The target is a helix-turn-helix protein from Flavobacteriaceae.

Target sequence: MKTDSIILLKLIGRRIKELREQKNLSQLQLANEVDLSKTHLGRIERAESNVTVESLTRIANYFEVRITYFFESEE

Starting nanobody, numbered sequentially along the chain: QVQLQESGGGLVQPGGSLTLSCAASGYTSGIALYGWFRQAPGKENEGVAAITVEDGRTTYADSVKGRFTISRDNAKDTVYLRMNSLKPEDTAIYYCASVDLSGWGAPISFYWGQGTQVTVSS

Here is the predicted structure of the unmutated complex.
């Protein structure tokens, strides 16, 4: 994985964590809702693992955001 | 599978303007979003602007809102970043990136260009 790709993985992970914390969910609670293991969700949030389109779609649907939300850069 | 090539960087005085281009080639039909990122010396890479392919929705970092405009030529697979009112703090290598969301069960694919230098100096 190229160094520049890690920036996008970090963005995805950060935006997932932000949405999860806004709803006061633990990683385990979110993982259960979107059919991931807690370990896998934790790795996604920390940008240690890529995410599949299917998994990201499930997360997007759960939070009712467009899948492209996770790639949009807003400060 | 996808290659991105940036162009249009250069040296410009404060207050000046530049337009960056990003030409996409290869298998581009699965790309859902293009973005511009930048890295200044000694700083982390940061997102600058993004545009969605399906409906042309744009987002911007607060530091560039009102000064930068991202746009896309649908016919040419080319993305642009028009930069106005440039400041010394905009000095960075600017990278084009794309996100492919077409592989349902596959990891998300990211593609990056090699970067183009923008220098804003007197």
């Amino acid at each position: 994985m190229k160094t520049d790709s890690i920036i996008l993985l970090k963005l995805i992970g950060r935006r997932i964590k932000e949405l999860r914390e806004q709803k006061n969910l633990s990683q385990l609670q979110l993982a259960n809702e979107v059919d991931l293991s807690k370990t896998h969700l934790g790795r996604i949030e920390r940008a240690e693992s890529n995410v599949t389109v299917e998994s990201l779609t499930r997360i997007a649907n759960y939070f009712e955001v467009r899948i492209t939300y996770f790639f949009e850069s807003e400060e | 599978q996808v290659q991105l090539q940036e162009s249009g960087g250069g040296l410009v005085q404060p207050g000046g303007s530049l337009t960056l281009s990003c030409a996409a080639s290869g298998y581009t039909s699965g790309i859902a979003l293009y973005g511009w990122f930048r890295q200044a010396p000694g700083k982390e890479n940061e997102g600058v602007a993004a545009i969605t392919v399906e409906d042309g929705r744009t987002t911007y970092a607060d530091s560039v809102k009102g000064r930068f405009t991202i746009s896309r030529d649908n016919a040419k697979d080319t993305v642009y970043l028009r930069m106005n009112s440039l400041k010394p703090e905009d000095t960075a290598i600017y990278y084009c990136a794309s996100v492919d969301l077409s592989g349902w069960g596959a990891p998300i694919s990211f593609y990056w260009g090699q970067g183009t230098q923008v220098t804003v100096s007197s």

Every structure here is a computed model, and every change in binding is judged by a structure prediction model's confidence in the interface, not by a laboratory measurement.

## Mutant 1: Thr52Ser and Phe110Gln

The starting design is the first incumbent. Is predicted binding to the target preserved in the variant with Thr52Ser, in CDR2, and Phe110Gln, in CDR3?

Result: Yes, essentially preserved, by prediction; the incumbent stays. Thr52 rests on the target's Thr68, while Ser52 hydrogen-bonds to the target's Arg66 instead. Phe110 sits among Ser5, Leu8, Leu9 and Phe71 of the target. Gln110 keeps only Ser5 and Leu8, but its side chain gains a hydrogen bond to the backbone of Ser5. That polar contact may offset the lost greasy ones.

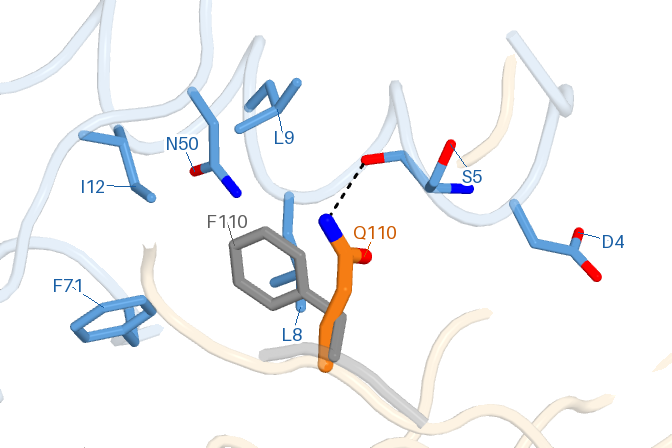
Close-up of Phe110Gln, with the old side chain in gray, the new one in orange and target residues, including Ser5, Leu8, Leu9 and Phe71, in blue. In every panel, a dashed line is a polar contact in that particular model; the text goes by what most predictions agree on, which may be fewer bonds.

## Mutant 2: Ile108Asn and Phe110Leu

Is the CDR3 pair Ile108Asn and Phe110Leu harmful or helpful to predicted binding?

Result: Harmful, apparently; the model ranks it worse, and the incumbent stays. Ile108 lies against the target's Val51, Val53, Leu56 and Phe71, and its backbone hydrogen-bonds to Asn50 and Val51. Phe110 occupies the neighbouring greasy patch. The mutant's pose is too uncertain to read new contacts from. Polar Asn probably suits the oily surroundings of position 108 poorly, but the pair cannot be separated here.

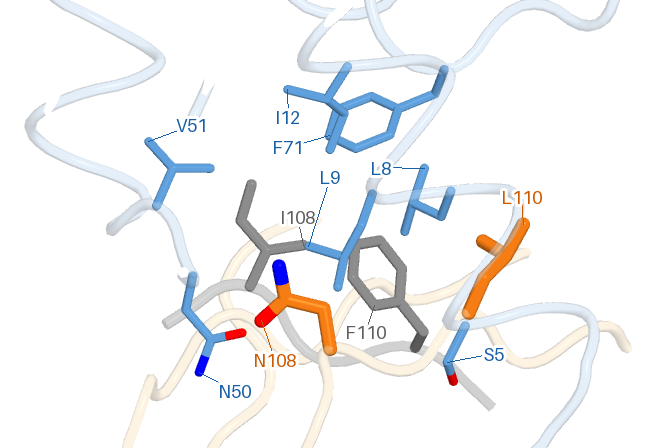
Close-up of Ile108Asn and Phe110Leu, with target residues including Leu8, Leu9, Val51 and Phe71.

## Mutant 3: Thr59Lys

Does Thr59Lys, in CDR2, favour predicted binding or disfavour it?

Result: Neither, it seems; the model places it level with the incumbent, which stays. Thr59 touches the target's Glu72, and Lys59 does too. A positive charge should be welcome beside an acidic residue, yet no salt bridge appears in the model, which may be why nothing is gained.

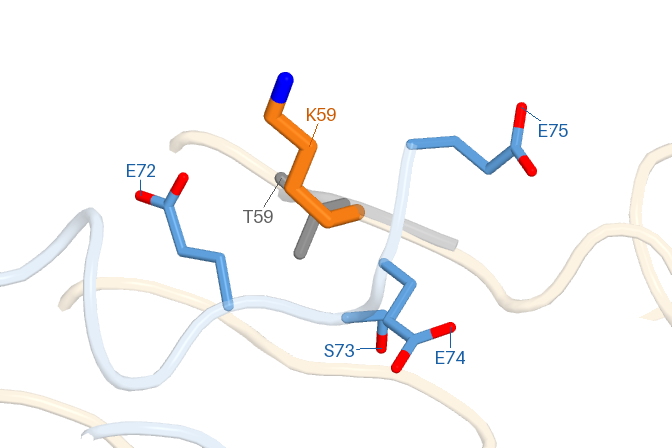
Close-up of Thr59Lys, with the target's Glu72, Ser73, Glu74 and Glu75.

## Mutant 4: Leu101Met

Will the target be bound less tightly after Leu101Met, in CDR3?

Result: No, about equally tightly, by prediction, so the incumbent stays. Leu101 nestles against the target's Ile67 and Phe71. Met101 keeps both and adds Val53, while Trp112 of the binder loses its hydrogen bond to the target's Ser5. One greasy side chain replaces another of similar size, which plausibly explains the small effect.

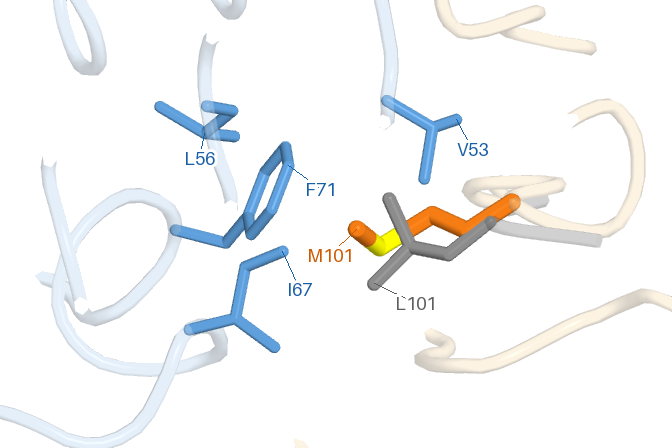
Close-up of Leu101Met, with the target's Val53, Leu56, Ile67 and Phe71.

## Mutant 5: Ile108Gln

Rate Ile108Gln, a single CDR3 substitution, as positive, negative or null for predicted affinity.

Result: Negative, most likely; it ranks worse, and the incumbent stays. Ile108 fills a pocket lined by the target's Val51, Val53, Leu56 and Phe71. With Gln there, the model no longer settles on a clear pose. This substitution stands alone, so the predicted loss belongs to position 108. The likely reason is that a polar side chain gives up the greasy contact that Ile provides.

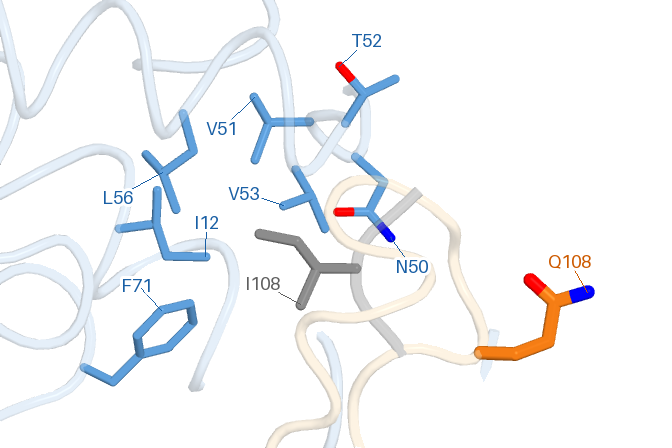
Close-up of Ile108Gln, laid onto the earlier design's pose, with target residues including Asn50, Val51, Val53, Leu56 and Phe71.

## Mutant 6: Ser109Lys

After Ser109Lys, in CDR3, is the binder predicted to bind the target more or less avidly?

Result: More avidly, it seems; the mutant ranks better and becomes the incumbent, so Lys109 is carried forward. Neither Ser109 nor Lys109 has a steady contact with the target, although the residues on either side, Ile108 and Phe110, are both buried against it. The contacts do not explain this predicted gain.

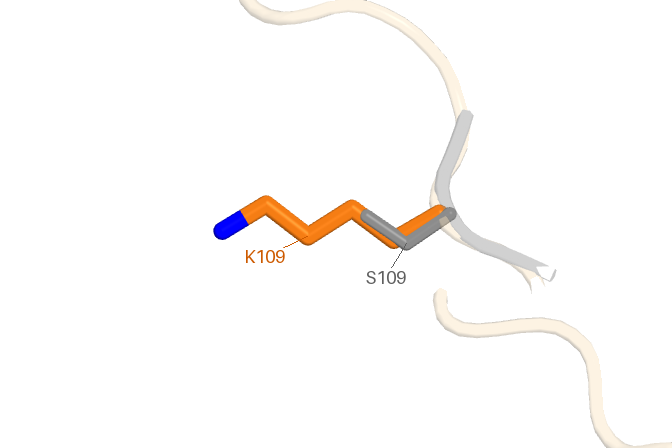
Close-up of Ser109Lys, where no target residue is close enough to be drawn.

## Mutant 7: Leu101Arg and Ile108Asp

Is predicted binding preserved in the variant with Leu101Arg and Ile108Asp, both in CDR3?

Result: No, it's greatly reduced in the model, and the incumbent stays. Leu101 and Ile108 both press against the target's Phe71, with Ile67 beside the first and Val51, Val53 and Leu56 around the second. The mutant yields no dependable pose. Putting charges into two greasy sites is the probable cause, though the pair does not show how much each contributes.

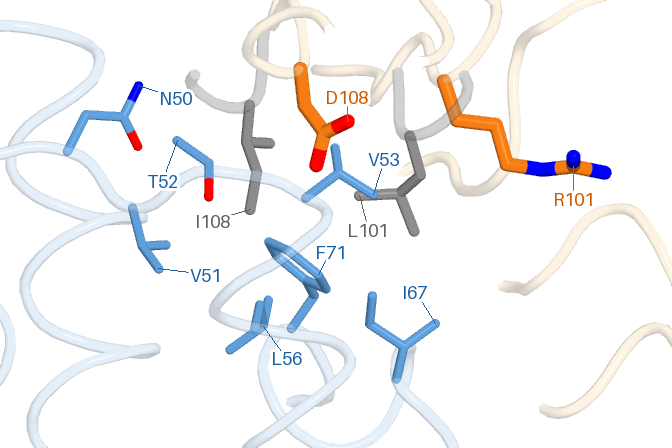
Close-up of Leu101Arg and Ile108Asp, laid onto the earlier design's pose, with target residues including Val51, Val53, Ile67 and Phe71.

## Mutant 8: Ala32Val and Val99Phe

Is the pair Ala32Val, in CDR1, and Val99Phe, in CDR3, harmful or helpful to predicted binding?

Result: Harmful, apparently, and by a large margin in the model; the incumbent stays. Ala32 only grazes the target's Thr68, while Val99 rests on Phe71. Both replacements are bulkier, and the mutant's pose is not trustworthy. Crowding is a reasonable guess, but nothing here shows which substitution matters more.

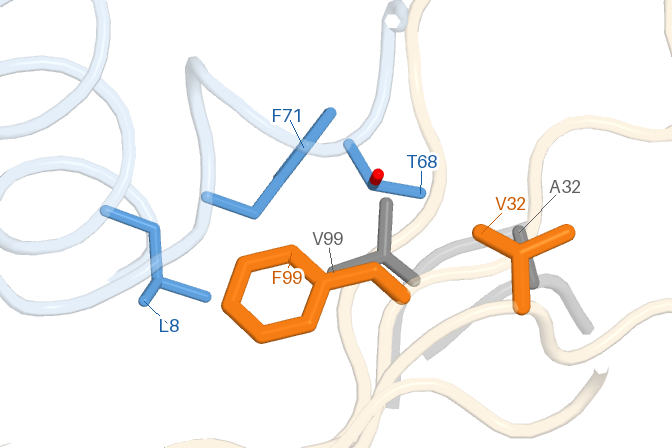
Close-up of Ala32Val and Val99Phe, with the target's Leu8, Thr68 and Phe71.

## Mutant 9: Thr52His and Asp55Trp

Does the CDR2 pair Thr52His and Asp55Trp favour predicted binding or disfavour it?

Result: Disfavours it; the model ranks it worse, and the incumbent stays. Thr52 touches the target's Thr68, and Asp55 forms a salt bridge with the target's Arg66. The new side chains have no reliable placement. Trp carries no negative charge, so it cannot replace that salt bridge, which may account for part of the predicted loss.

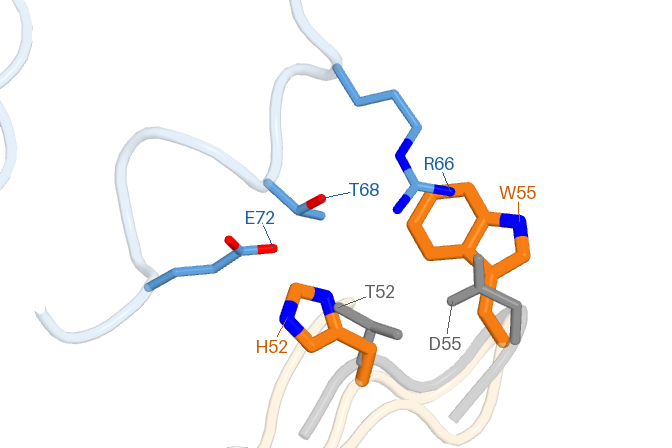
Close-up of Thr52His and Asp55Trp, with the target's Arg66, Thr68 and Glu72.

## Mutant 10: Trp104Asn and Phe110Tyr

Will the target be bound less tightly after Trp104Asn and Phe110Tyr, both in CDR3?

Result: No, about equally tightly, by prediction; the incumbent stays. Trp104 covers the target's Glu54 and Thr57 and hydrogen-bonds to Glu54 through both backbone and side chain. Asn104 keeps only the backbone bond. Tyr110 retains the greasy contacts of Phe110 and adds a hydrogen bond to the target's Asn50. Gains at 110 may offset losses at 104, but the pair leaves this open.

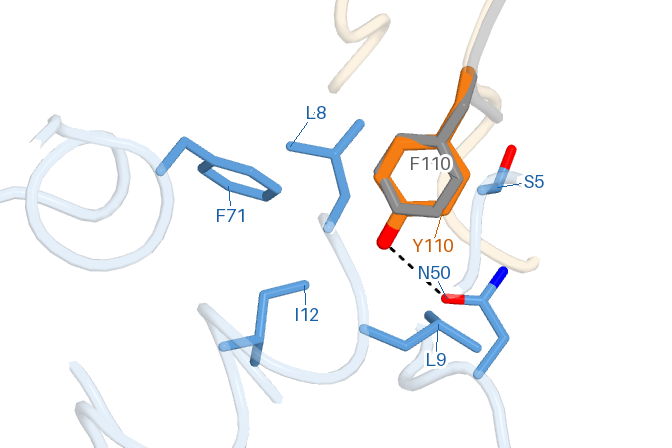
Close-up of Phe110Tyr, with target residues including Ser5, Leu8, Leu9, Asn50 and Phe71.

## Mutant 11: Ala50Thr and Thr52Val

Rate the CDR2 pair Ala50Thr and Thr52Val as positive, negative or null for predicted affinity.

Result: Positive, most likely, and strongly so in the model. This mutant becomes the incumbent, with Thr50 and Val52 joining Lys109. Ala50 hardly meets the target's Phe71, whereas Thr50 lies against Glu72. Val52 keeps the contact with Thr68, and the binder's Trp112 now also reaches the target's Ile7. The larger side chain at 50 may fill space better, but credit stays with the pair.

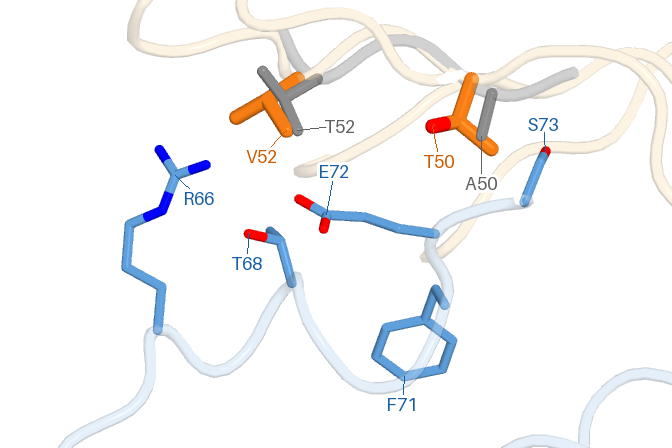
Close-up of Ala50Thr and Thr52Val, with the target's Arg66, Thr68, Phe71, Glu72 and Ser73.

## Mutant 12: Leu33Asp and Asp100Glu

After Leu33Asp, in CDR1, and Asp100Glu, in CDR3, is the binder predicted to bind the target more or less avidly?

Result: Much less avidly, it seems; the incumbent stays. Leu33 lies on the target's Thr68 and Phe71, whereas Asp100 makes no lasting contact. The mutant has no pose firm enough to interpret. A negative charge in place of a greasy side chain beside Phe71 is the likelier problem, though the pair does not prove it.

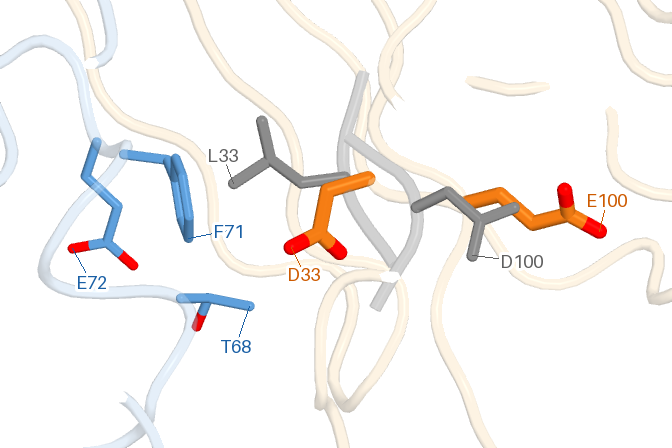
Close-up of Leu33Asp and Asp100Glu, laid onto the earlier design's pose, with the target's Thr68, Phe71 and Glu72.

## Mutant 13: Ala106His

Is predicted binding preserved in the Ala106His variant, changed in CDR3?

Result: Yes, essentially preserved in the model, and the incumbent stays. Ala106 meets the target through a hydrogen bond between its backbone and that of Val53. His106 makes the same bond. Since the contact does not depend on the side chain, a modest effect is unsurprising.

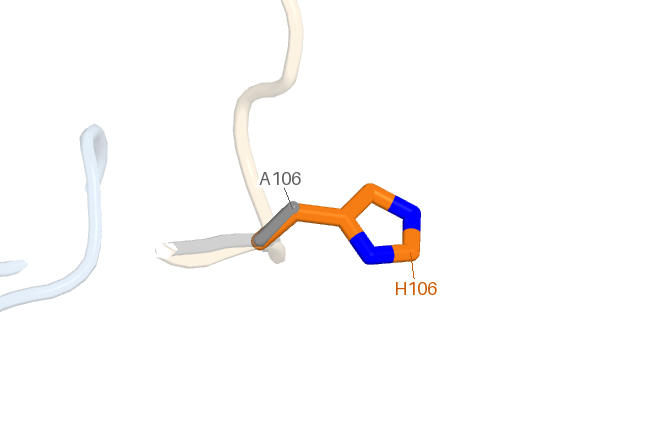
Close-up of Ala106His, where no target residue is close enough to be drawn.

## Mutant 14: Ile108Leu and Phe110Leu

Is the CDR3 pair Ile108Leu and Phe110Leu harmful or helpful to predicted binding?

Result: Harmful, apparently; it ranks worse, and the incumbent stays. Leu108 reproduces every listed contact of Ile108, including both backbone hydrogen bonds. Leu110 still touches the target's Leu8 and Leu9 but loses Phe71. The visible loss is therefore at 110, where Leu lacks the aromatic ring, though the pair alone cannot assign the blame.

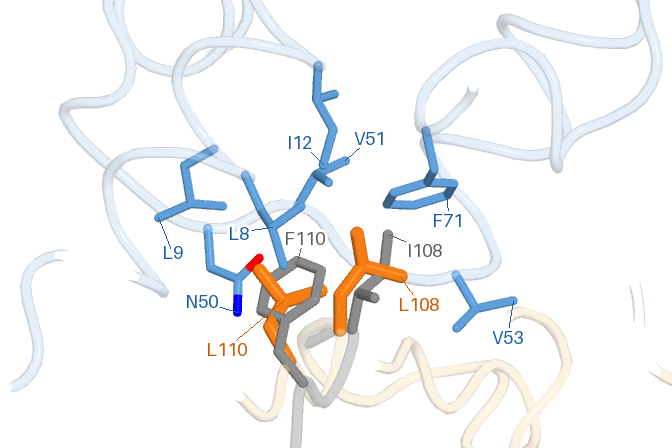
Close-up of Ile108Leu and Phe110Leu, with target residues including Leu8, Leu9, Val51, Val53 and Phe71.

## Mutant 15: Arg57Asp and Ile108Met

Does the pair Arg57Asp, in CDR2, and Ile108Met, in CDR3, favour predicted binding or disfavour it?

Result: Disfavours it, by a large margin in the model; the incumbent stays. Arg57 pairs with the target's Glu72 but sits near the like-charged Arg66. Asp57 reverses this, pairing with Arg66 and facing Glu72. Met108 keeps the contacts of Ile108 and adds Ile12. Repulsion from Glu72 may contribute, but the two substitutions remain entangled.

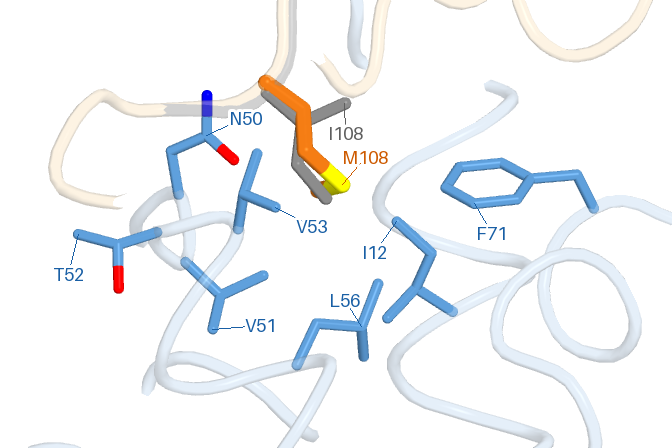
Close-up of Ile108Met, with target residues including Ile12, Val51, Val53, Leu56 and Phe71.

## Mutant 16: Phe110Leu

Will the target be bound less tightly after Phe110Leu, now the only substitution, in CDR3?

Result: Yes, far less tightly, by prediction; the incumbent stays. Leu110 keeps the target's Leu8 and Leu9 but gives up Phe71. Losing that contact cannot be the whole story, because Gln110 in mutant 1 lost it too without clear harm. Perhaps Leu suffers because it offers neither an aromatic ring nor a polar group.

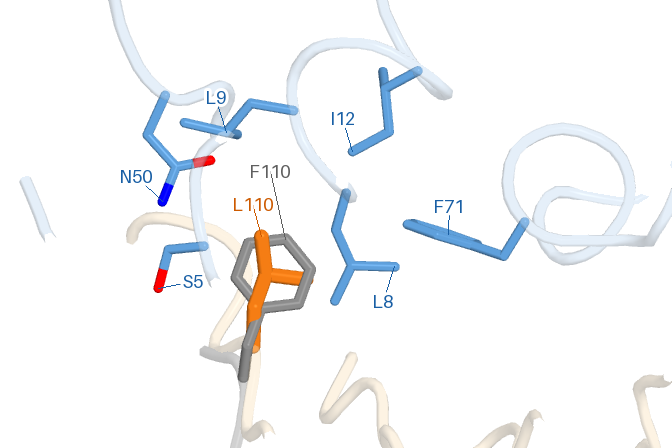
Close-up of Phe110Leu, with target residues including Ser5, Leu8, Leu9 and Phe71.

## Mutant 17: Thr59Lys and Ala106Ser

Rate the pair Thr59Lys, in CDR2, and Ala106Ser, in CDR3, as positive, negative or null for predicted affinity.

Result: Positive, most likely; it ranks better and becomes the incumbent, adding Lys59 and Ser106. Thr59 touches the target's Glu72 and hydrogen-bonds to the backbone of Ser73. Lys59 loses that bond but lies along both residues. Ser106 keeps the backbone bond to Val53. Elsewhere, Thr50 gains hydrogen bonds to Ser73. Lys59's charge may suit this acidic edge, but the gain belongs to the pair.

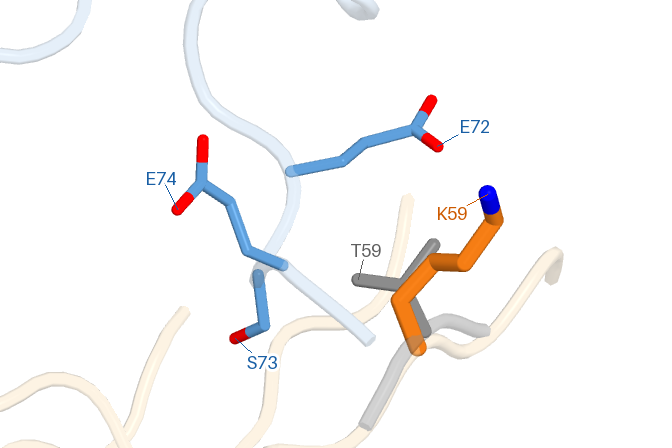
Close-up of Thr59Lys, with the target's Glu72, Ser73 and Glu74.

## Mutant 18: Leu33Glu and Asp55Gln

After Leu33Glu, in CDR1, and Asp55Gln, in CDR2, is the binder predicted to bind the target more or less avidly?

Result: Far less avidly, it seems; the incumbent stays. Glu33 still touches the target's Phe71 and Glu72, as Leu33 does, but now sets like charges close together at Glu72. Gln55 loses the salt bridge of Asp55 with Arg66. Both changes are electrostatically unfavourable, and their shares cannot be divided.

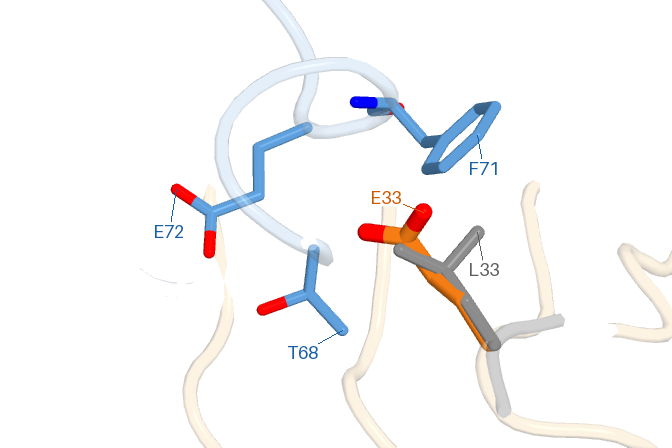
Close-up of Leu33Glu, with the target's Thr68, Phe71 and Glu72.

## Mutant 19: Leu101Ile and Ser106Asp

Is predicted binding preserved in the variant with Leu101Ile and Ser106Asp, both in CDR3?

Result: Yes, essentially preserved in the model, and the incumbent stays. Ile101 keeps the target's Val53, Ile67 and Phe71, and Asp106 keeps the backbone bond to Val53. The binder's Lys59 gains a salt bridge with Glu75, without a clear predicted benefit. Similar greasy side chains at 101 plausibly explain the tolerance.

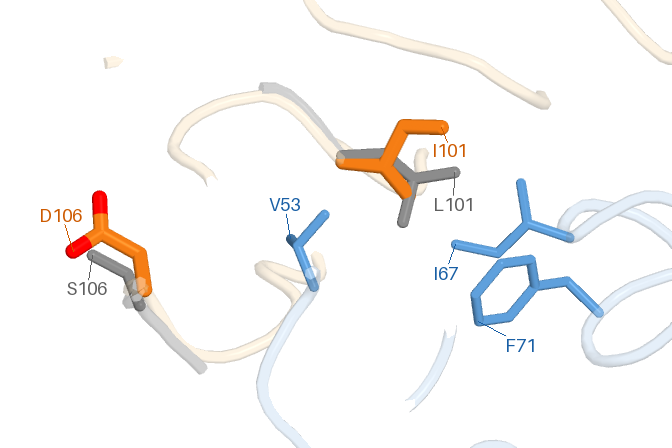
Close-up of Leu101Ile and Ser106Asp, with the target's Val53, Ile67 and Phe71.

## The final design

The overall best is mutant 17, predicted to be far better than the start. It carries Ala50Thr, Thr52Val, Thr59Lys, Ala106Ser and Ser109Lys.

Final sequence: QVQLQESGGGLVQPGGSLTLSCAASGYTSGIALYGWFRQAPGKENEGVATIVVEDGRTKYADSVKGRFTISRDNAKDTVYLRMNSLKPEDTAIYYCASVDLSGWGSPIKFYWGQGTQVTVSS

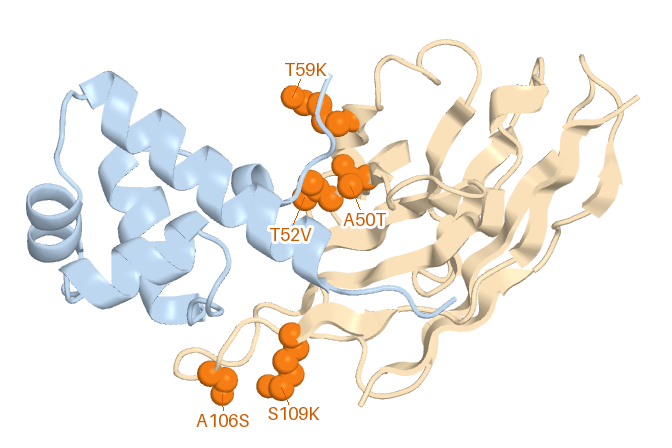
The whole final complex, with the target in pale blue, the binder in pale orange and the side chains that differ from the start as orange spheres.

## What this target wants from a binder

The predictions favor a greasy CDR3 core set against the target's Phe71 and its neighbours. Position 108 wants Ile: Gln alone is predicted to hurt, while Leu and Met were tried only alongside other changes. Position 110 favors Phe and should avoid Leu; Tyr and Gln look tolerable, each tested in a pair. Position 101 accepts Leu, Met or Ile.

At the CDR2 edge, Thr50 with Val52 is the favored pair, and Lys59 suits the acidic surroundings at least when joined by Ser106. Keeping Asp55 opposite the target's Arg66 and Arg57 opposite its Glu72 is prudent, though neither was tested alone. Leu33 is best left greasy, since both acidic replacements fell within pairs that fared far worse. Position 106 tolerates varied side chains because its contact runs through the backbone. Lys109 is favored for reasons the contacts do not reveal.

Above all, the predictions advise against placing charged or polar side chains in the greasy centre, and against adding negative charge beside Glu72.